Engineer: The target is a cupin domain from Actinomycetota: MTEILDLSRTYLHLNESGAEQLPVDDQFWERVISGALPLPGWLVAVFEFPEADDGEQGDSEMHPLGDEVHLCLSGAMSAVLEYDTGTKVIDFAAGEACQVPRGTWHRLVARQPSRIVSFTFGTGTEHRAAG

The starting nanobody, numbered sequentially, is: EVQLVESGGGLVQPGGSLRLSCAASGRTESIKAVGWFRQAPGQEREFVALIVITSGYTDYSDSAKGRFTISRDNAKNTVYLQMNSLKPEDTGVYFCAAAVFLPHPQIYWGQGTQVTVSS

Predicted starting complex, target first:
Amino acid sequence: MTEILDLSRTYLHLNESGAEQLPVDDQFWERVISGALPLPGWLVAVFEFPEADDGEQGDSEMHPLGDEVHLCLSGAMSAVLEYDTGTKVIDFAAGEACQVPRGTWHRLVARQPSRIVSFTFGTGTEHRAAG
Amino acid sequence: EVQLVESGGGLVQPGGSLRLSCAASGRTESIKAVGWFRQAPGQEREFVALIVITSGYTDYSDSAKGRFTISRDNAKNTVYLQMNSLKPEDTGVYFCAAAVFLPHPQIYWGQGTQVTVSS
């Protein structure tokens, strides 16, 4: 039925014709840490970066099977893209979105307190130290 | 990035006790849950206990219930596993794991600490 959702507390997992609500509760984290949270499609979630430079020390990610889109709701963000040939930094701010193609190593860094909506096709995601 | 260092393992007699520690460093504020897992040689890693950092919720495997207690020291970014009434089948390498979600879940693992229960 029709509901109002806080996407920082309830993520949406999208399928072909609808959305499944994933409450970010104790059982969600239990499933995450045990490896029992299959996400075989698009995940829509709000993430908060409460301080400048949040994300700078984080690991990089790569989504081999799908793209990722980040819409900046407030603040100012950078996507740090890592290629064999070097690093590229893409700045985006409120109202703007950054699309990261599949297979691209990247991390997100806040330049000030920020909120984003992420659309992630995360099947097979890998992580590595930033660099 | 998050680093986890386990300590507290060792050799103990059946019926004895050990307290394992999992000390977190780096971006510890991003950690949402911590779990303990164990692995005996030739076996798959198995769940022992978890604690959700934000709520304090805990859960245990059937083999751990009533004997093991997971707890957290907020001031030291450390999670503990108190293991009482130890049995030989508790022998193995104990790993802590921390879950981070930004923007996709990532699990950081420690290097493990050996627990040996034998006479």

Analyst: All structures and binding outcomes here are computed predictions, not measurements.

Engineer: Step one makes G35->F in CDR1 and Y57->K in CDR2. True or false: this variant binds less tightly than the start.

Analyst: True, predicted binding is far weaker. G35 only grazed target I33, and Y57 rested against target D26. The variant has no reliable modelled placement, so contacts cannot explain the loss.

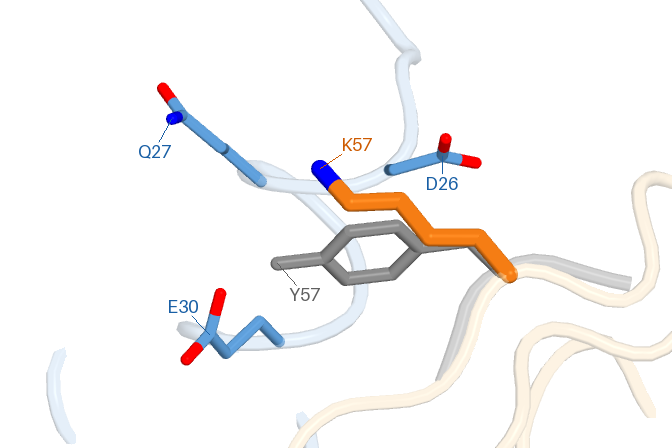
Y57->K, overlaid on the earlier pose near target D26 and E30, with the old side chain gray, the new orange and target residues blue. Each close-up shows one of several predicted models, with close polar atoms joined by dashes; the text follows the consensus of the predictions, so the two can differ.

Engineer: Is K32->R in CDR1, with S55->H in CDR2 and L102->F in CDR3, worth synthesizing for tighter binding?

Analyst: No, it is predicted to bind far worse. R32 still touches target W29, and F102 keeps target F47 and F49. But H55 loses serine's hydrogen bond to target D26, and the binder's P103 leaves target F47. Either loss could matter.

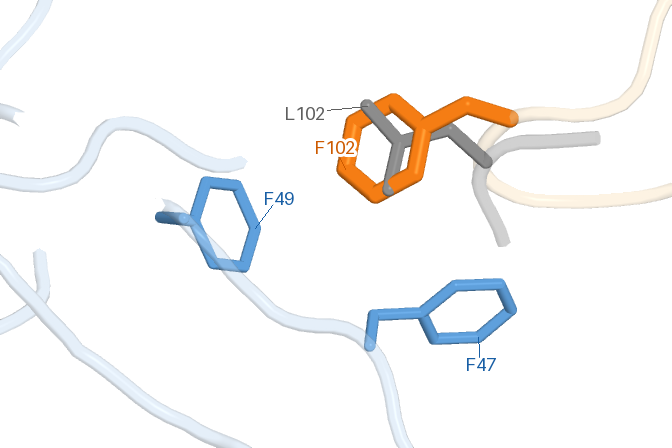
L102->F beside target F47 and F49.

Engineer: Would S30->Y in CDR1, with F101->M and P103->A in CDR3, make a stronger or weaker binder?

Analyst: Stronger, by prediction, so this becomes the running best. Flexible M101 keeps target Y11, W29 and F47 while releasing F28 and L43. A103 trades proline's packing for a backbone hydrogen bond to target E61, plausibly because alanine has the amide hydrogen proline lacks. Position 30 has no steady contact either way.

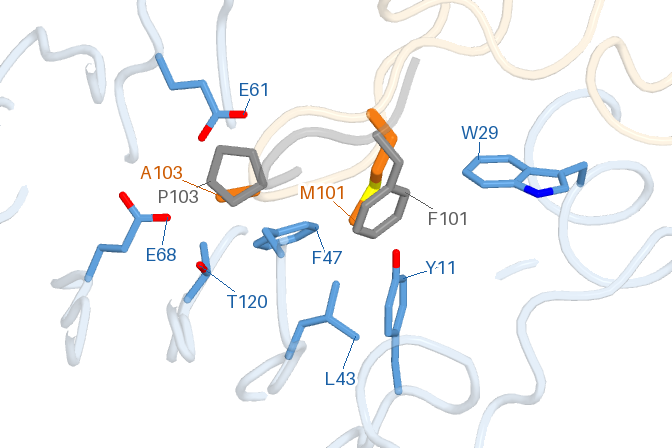
F101->M and P103->A among target Y11, W29, F47 and E61.

Engineer: Classify the effect of Y57->I and D59->T, both in CDR2, on binding.

Analyst: Decreased, in the prediction. I57 still meets target D26, and T59 replaces a like-charge pairing with a hydrogen bond to target E30. That looks favorable, but the binder's V52 loses target W29 and its H104 loses a backbone bond to target E61, perhaps outweighing the gain.

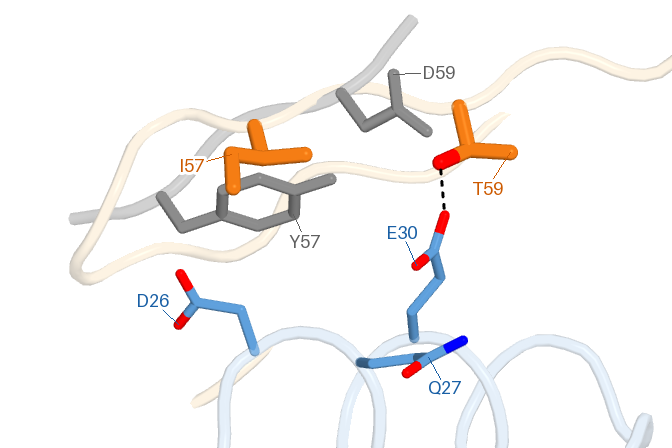
Y57->I and D59->T near target D26 and E30.

Engineer: True or false: S55->H and Y57->K, with A99->W in CDR3, change binding very little.

Analyst: False; predicted binding deteriorates sharply, and no dependable pose emerges. The original residues touched target D26 and I33. Tryptophan might crowd the helix carrying I33, but no mutation can be singled out.

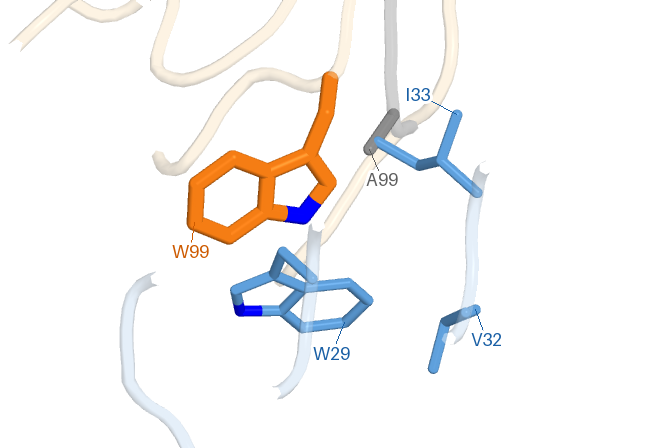
A99->W near target W29, V32 and I33.

Engineer: Which direction does binding move with V34->L in CDR1 and A98->H in CDR3?

Analyst: Nowhere; the prediction stays about flat, and neither is kept. Both positions only brush target I33, before and after, which may explain their tolerance.

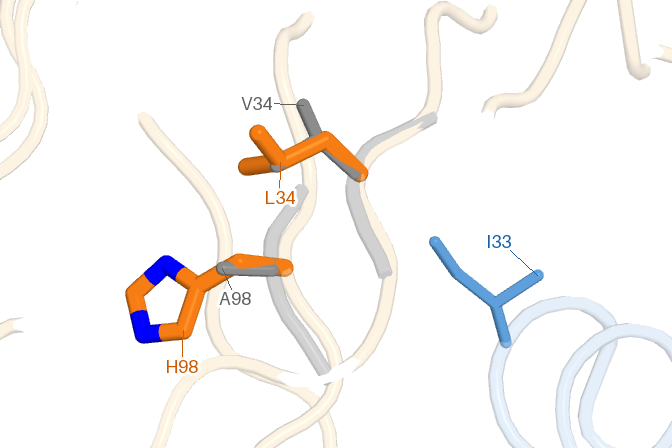
V34->L and A98->H near target I33.

Engineer: True or false: V34->W and A98->W, with A103->I in CDR3, bind less tightly than the running best.

Analyst: False; predicted binding is tighter, and all three carry forward. The tryptophans hardly reach target I33. I103 retains the backbone bond to target E61 and nestles against target F47, H70 and L108. That largely hydrophobic patch plausibly suits isoleucine, though its contribution isn't isolated.

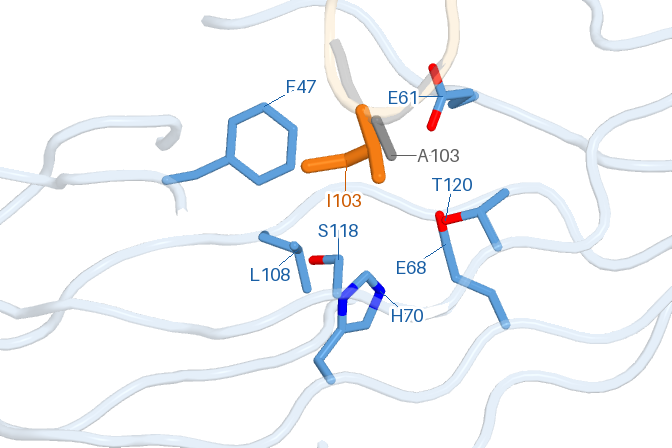
A103->I among target F47, E61, H70 and L108.

Engineer: Is the reversion W34->V, together with Y57->H, worth synthesizing?

Analyst: Likely yes; predicted binding improves, giving a new running best. Position 34 stays marginal. H57 keeps tyrosine's contact with target D26 and adds a hydrogen bond to target E30, so a compact ring that donates hydrogen bonds seems suited to this acidic helix.

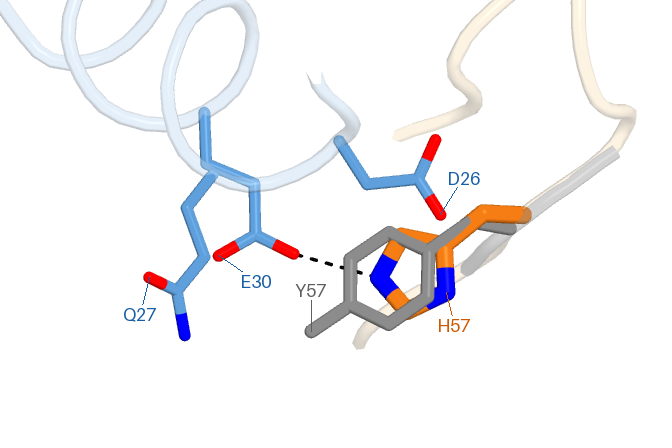
Y57->H beside target D26 and E30.

Engineer: Stronger or weaker with V34->F, L50->K in CDR2 and H104->Q in CDR3?

Analyst: Much weaker, as modelled. F34 remains peripheral, and K50 touches target E30 and I33 as leucine did. H104 sat among target L39, L43, T120, G122 and T125, with backbone bonds to target E61 and H127. Q104 keeps only T120, suggesting this pocket prefers a ring.

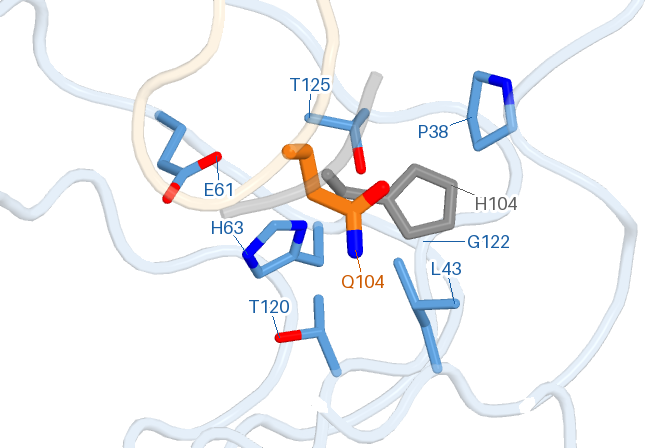
H104->Q among target L43, T120, G122 and T125.

Engineer: How would you classify I103->P, H104->G and Q106->R, all in CDR3?

Analyst: Predicted binding is greatly decreased, and the pose shifts. P103 loses the backbone bond to target E61, and G104, lacking a side chain, vacates the pocket. R106 swaps a hydrogen bond with target T125 for a salt bridge to E61, apparently too little compensation.

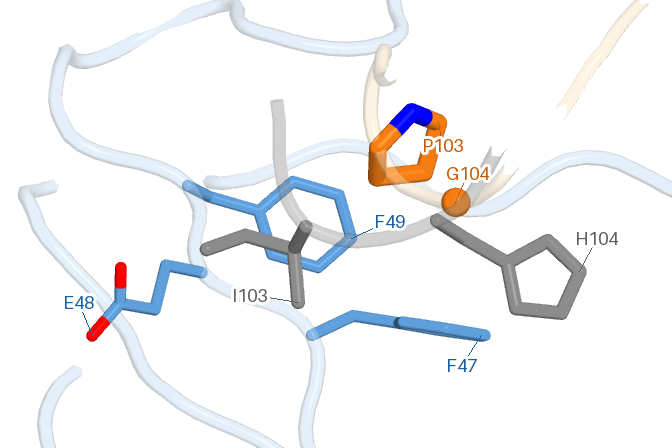
H104->G and I103->P near target F47 and F49, with the old binder overlaid on the new pose.

Engineer: True or false: Y30->F in CDR1 and V100->W in CDR3 make little difference.

Analyst: False; computed binding falls steeply. Y30 had come to lie against target G58 and D59, whereas F30, without the hydroxyl, just skims G58. W100 touches target H127 as valine did, but the binder's H104 loses hydrogen bonds to target E61 and G122. The added bulk may disturb CDR3.

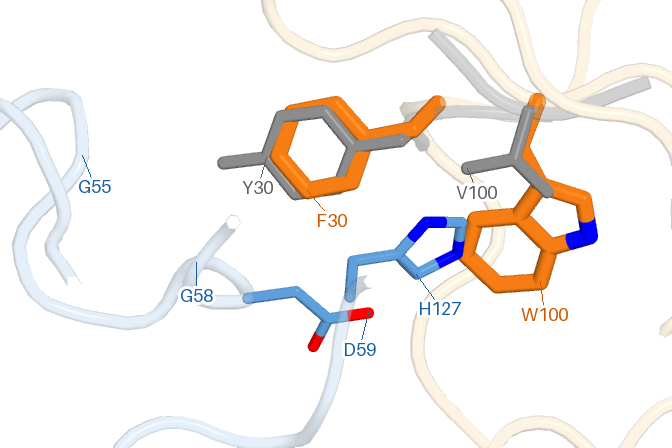
Y30->F and V100->W near target G58, D59 and H127.

Engineer: Which way does binding go with G26->T in CDR1 and I103->A?

Analyst: Upward in the prediction, and both are kept. Glycine had no steady contact, while threonine hydrogen-bonds to target D59. A103 gives up target H70 and L108 but holds F47 and the E61 backbone bond, so isoleucine's extra bulk appears dispensable.

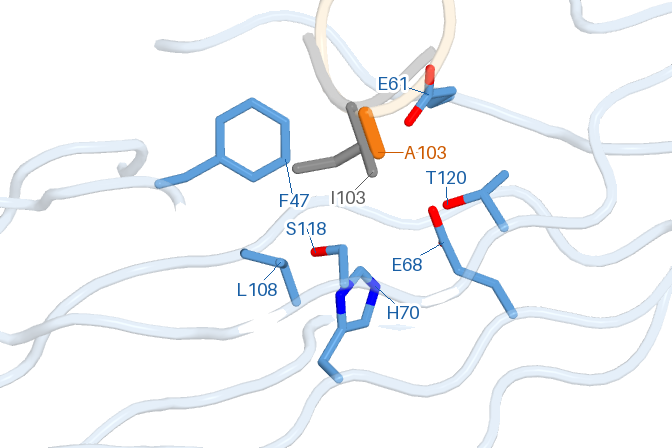
I103->A among target F47, E61, H70 and L108.

Engineer: True or false: L102->R, A103->V and Q106->R, all in CDR3, loosen binding.

Analyst: True, predicted binding is far looser, with a shifted pose. R102 leaves leucine's place along target D59, S60, E61 and H127 for a salt bridge with target D53. R106 drops target T125 and pairs with target D59, while V103 loses the bond to target E61. The charge pairs may draw the loop out of position.

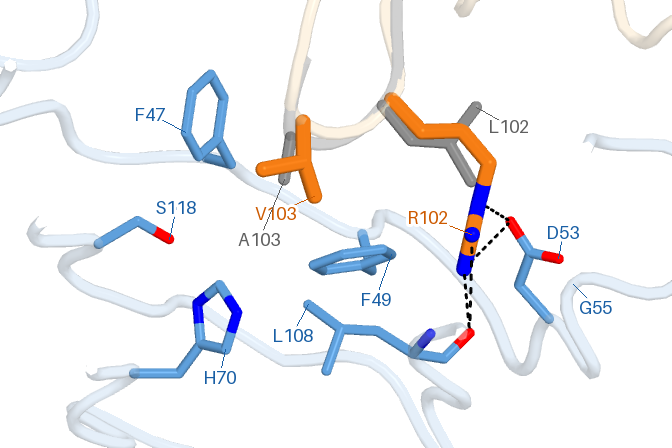
L102->R and A103->V near target F47, F49 and D53, with the old binder overlaid on the new pose.

Engineer: Is A97->L with H104->Y, both in CDR3, worth making for tighter binding?

Analyst: Probably not; predicted binding looks unchanged, so the running best stays. L97 touches target I33 as alanine did. Y104 preserves histidine's pocket contacts and backbone bonds, adding a hydrogen bond to target L39's backbone. That fits a preference for a ring.

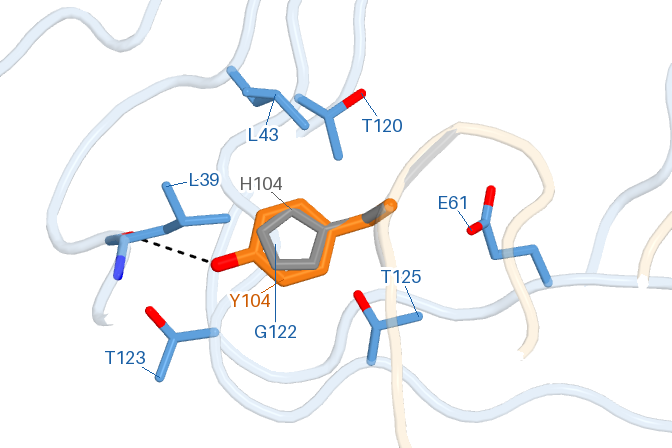
H104->Y among target L39, L43, T120 and T125.

Engineer: Would L50->H in CDR2, with A97->W and V100->Y in CDR3, be stronger or weaker?

Analyst: Far weaker, by prediction. H50 adds a hydrogen bond to target E30, and Y100 adds one to target D59. However, W97 largely loses alanine's contact with target I33, and the binder's V2 loses its backbone pairing with target H127. Larger rings may upset the fit.

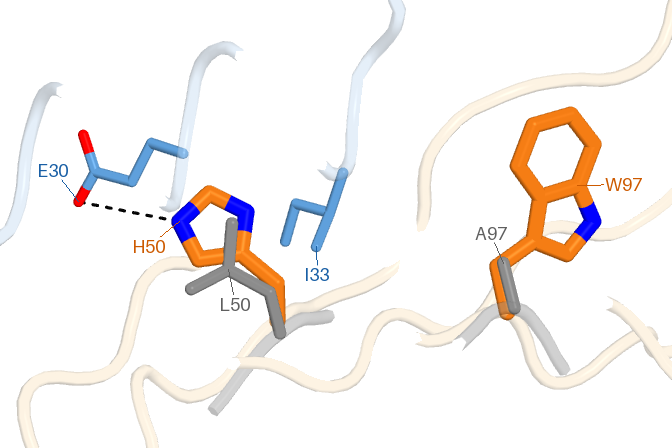
L50->H and A97->W near target E30 and I33.

Engineer: Which design is best overall?

Analyst: The one from step twelve, predicted to bind far better than the start, with a confidently modelled interface. It carries G26->T, S30->Y, Y57->H, A98->W, F101->M and P103->A: EVQLVESGGGLVQPGGSLRLSCAASTRTEYIKAVGWFRQAPGQEREFVALIVITSGHTDYSDSAKGRFTISRDNAKNTVYLQMNSLKPEDTGVYFCAWAVMLAHPQIYWGQGTQVTVSS

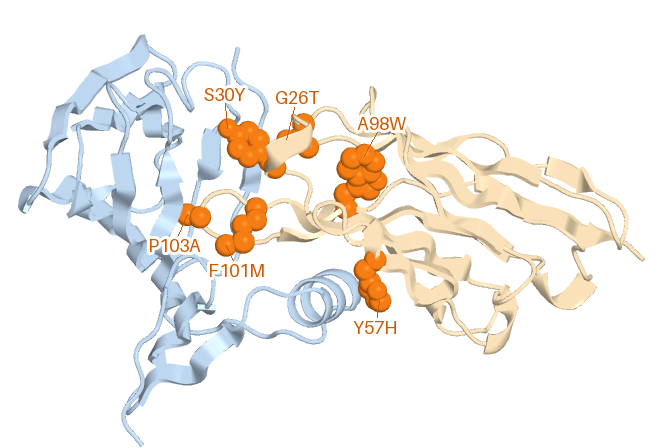
The final complex, target pale blue and binder pale orange, with side chains that differ from the start as orange spheres.

Engineer: What does this target want from a binder?

Analyst: The predictions favor an interface centered on CDR3. They suggest methionine at 101 against target Y11, W29 and F47, leucine at 102, and alanine or isoleucine at 103, whose backbone bonds to target E61. Histidine or tyrosine at 104 suits the pocket by target L39, L43 and T120, with glutamine at 106 reaching target T125.

Around that core, they favor neutral hydrogen-bond donors facing acids: the binder's T26 to target D59, S55 to target D26 and H57 to target E30. The binder's Y30 lies along target G58 and D59.

They disfavor lysine at 57, histidine at 55, large rings at 100, arginine at 102 or 106, and losing the ring at 104. Mutations always come in groups here, so each preference is an inference, but keeping CDR3 seated appears to matter more than adding salt bridges.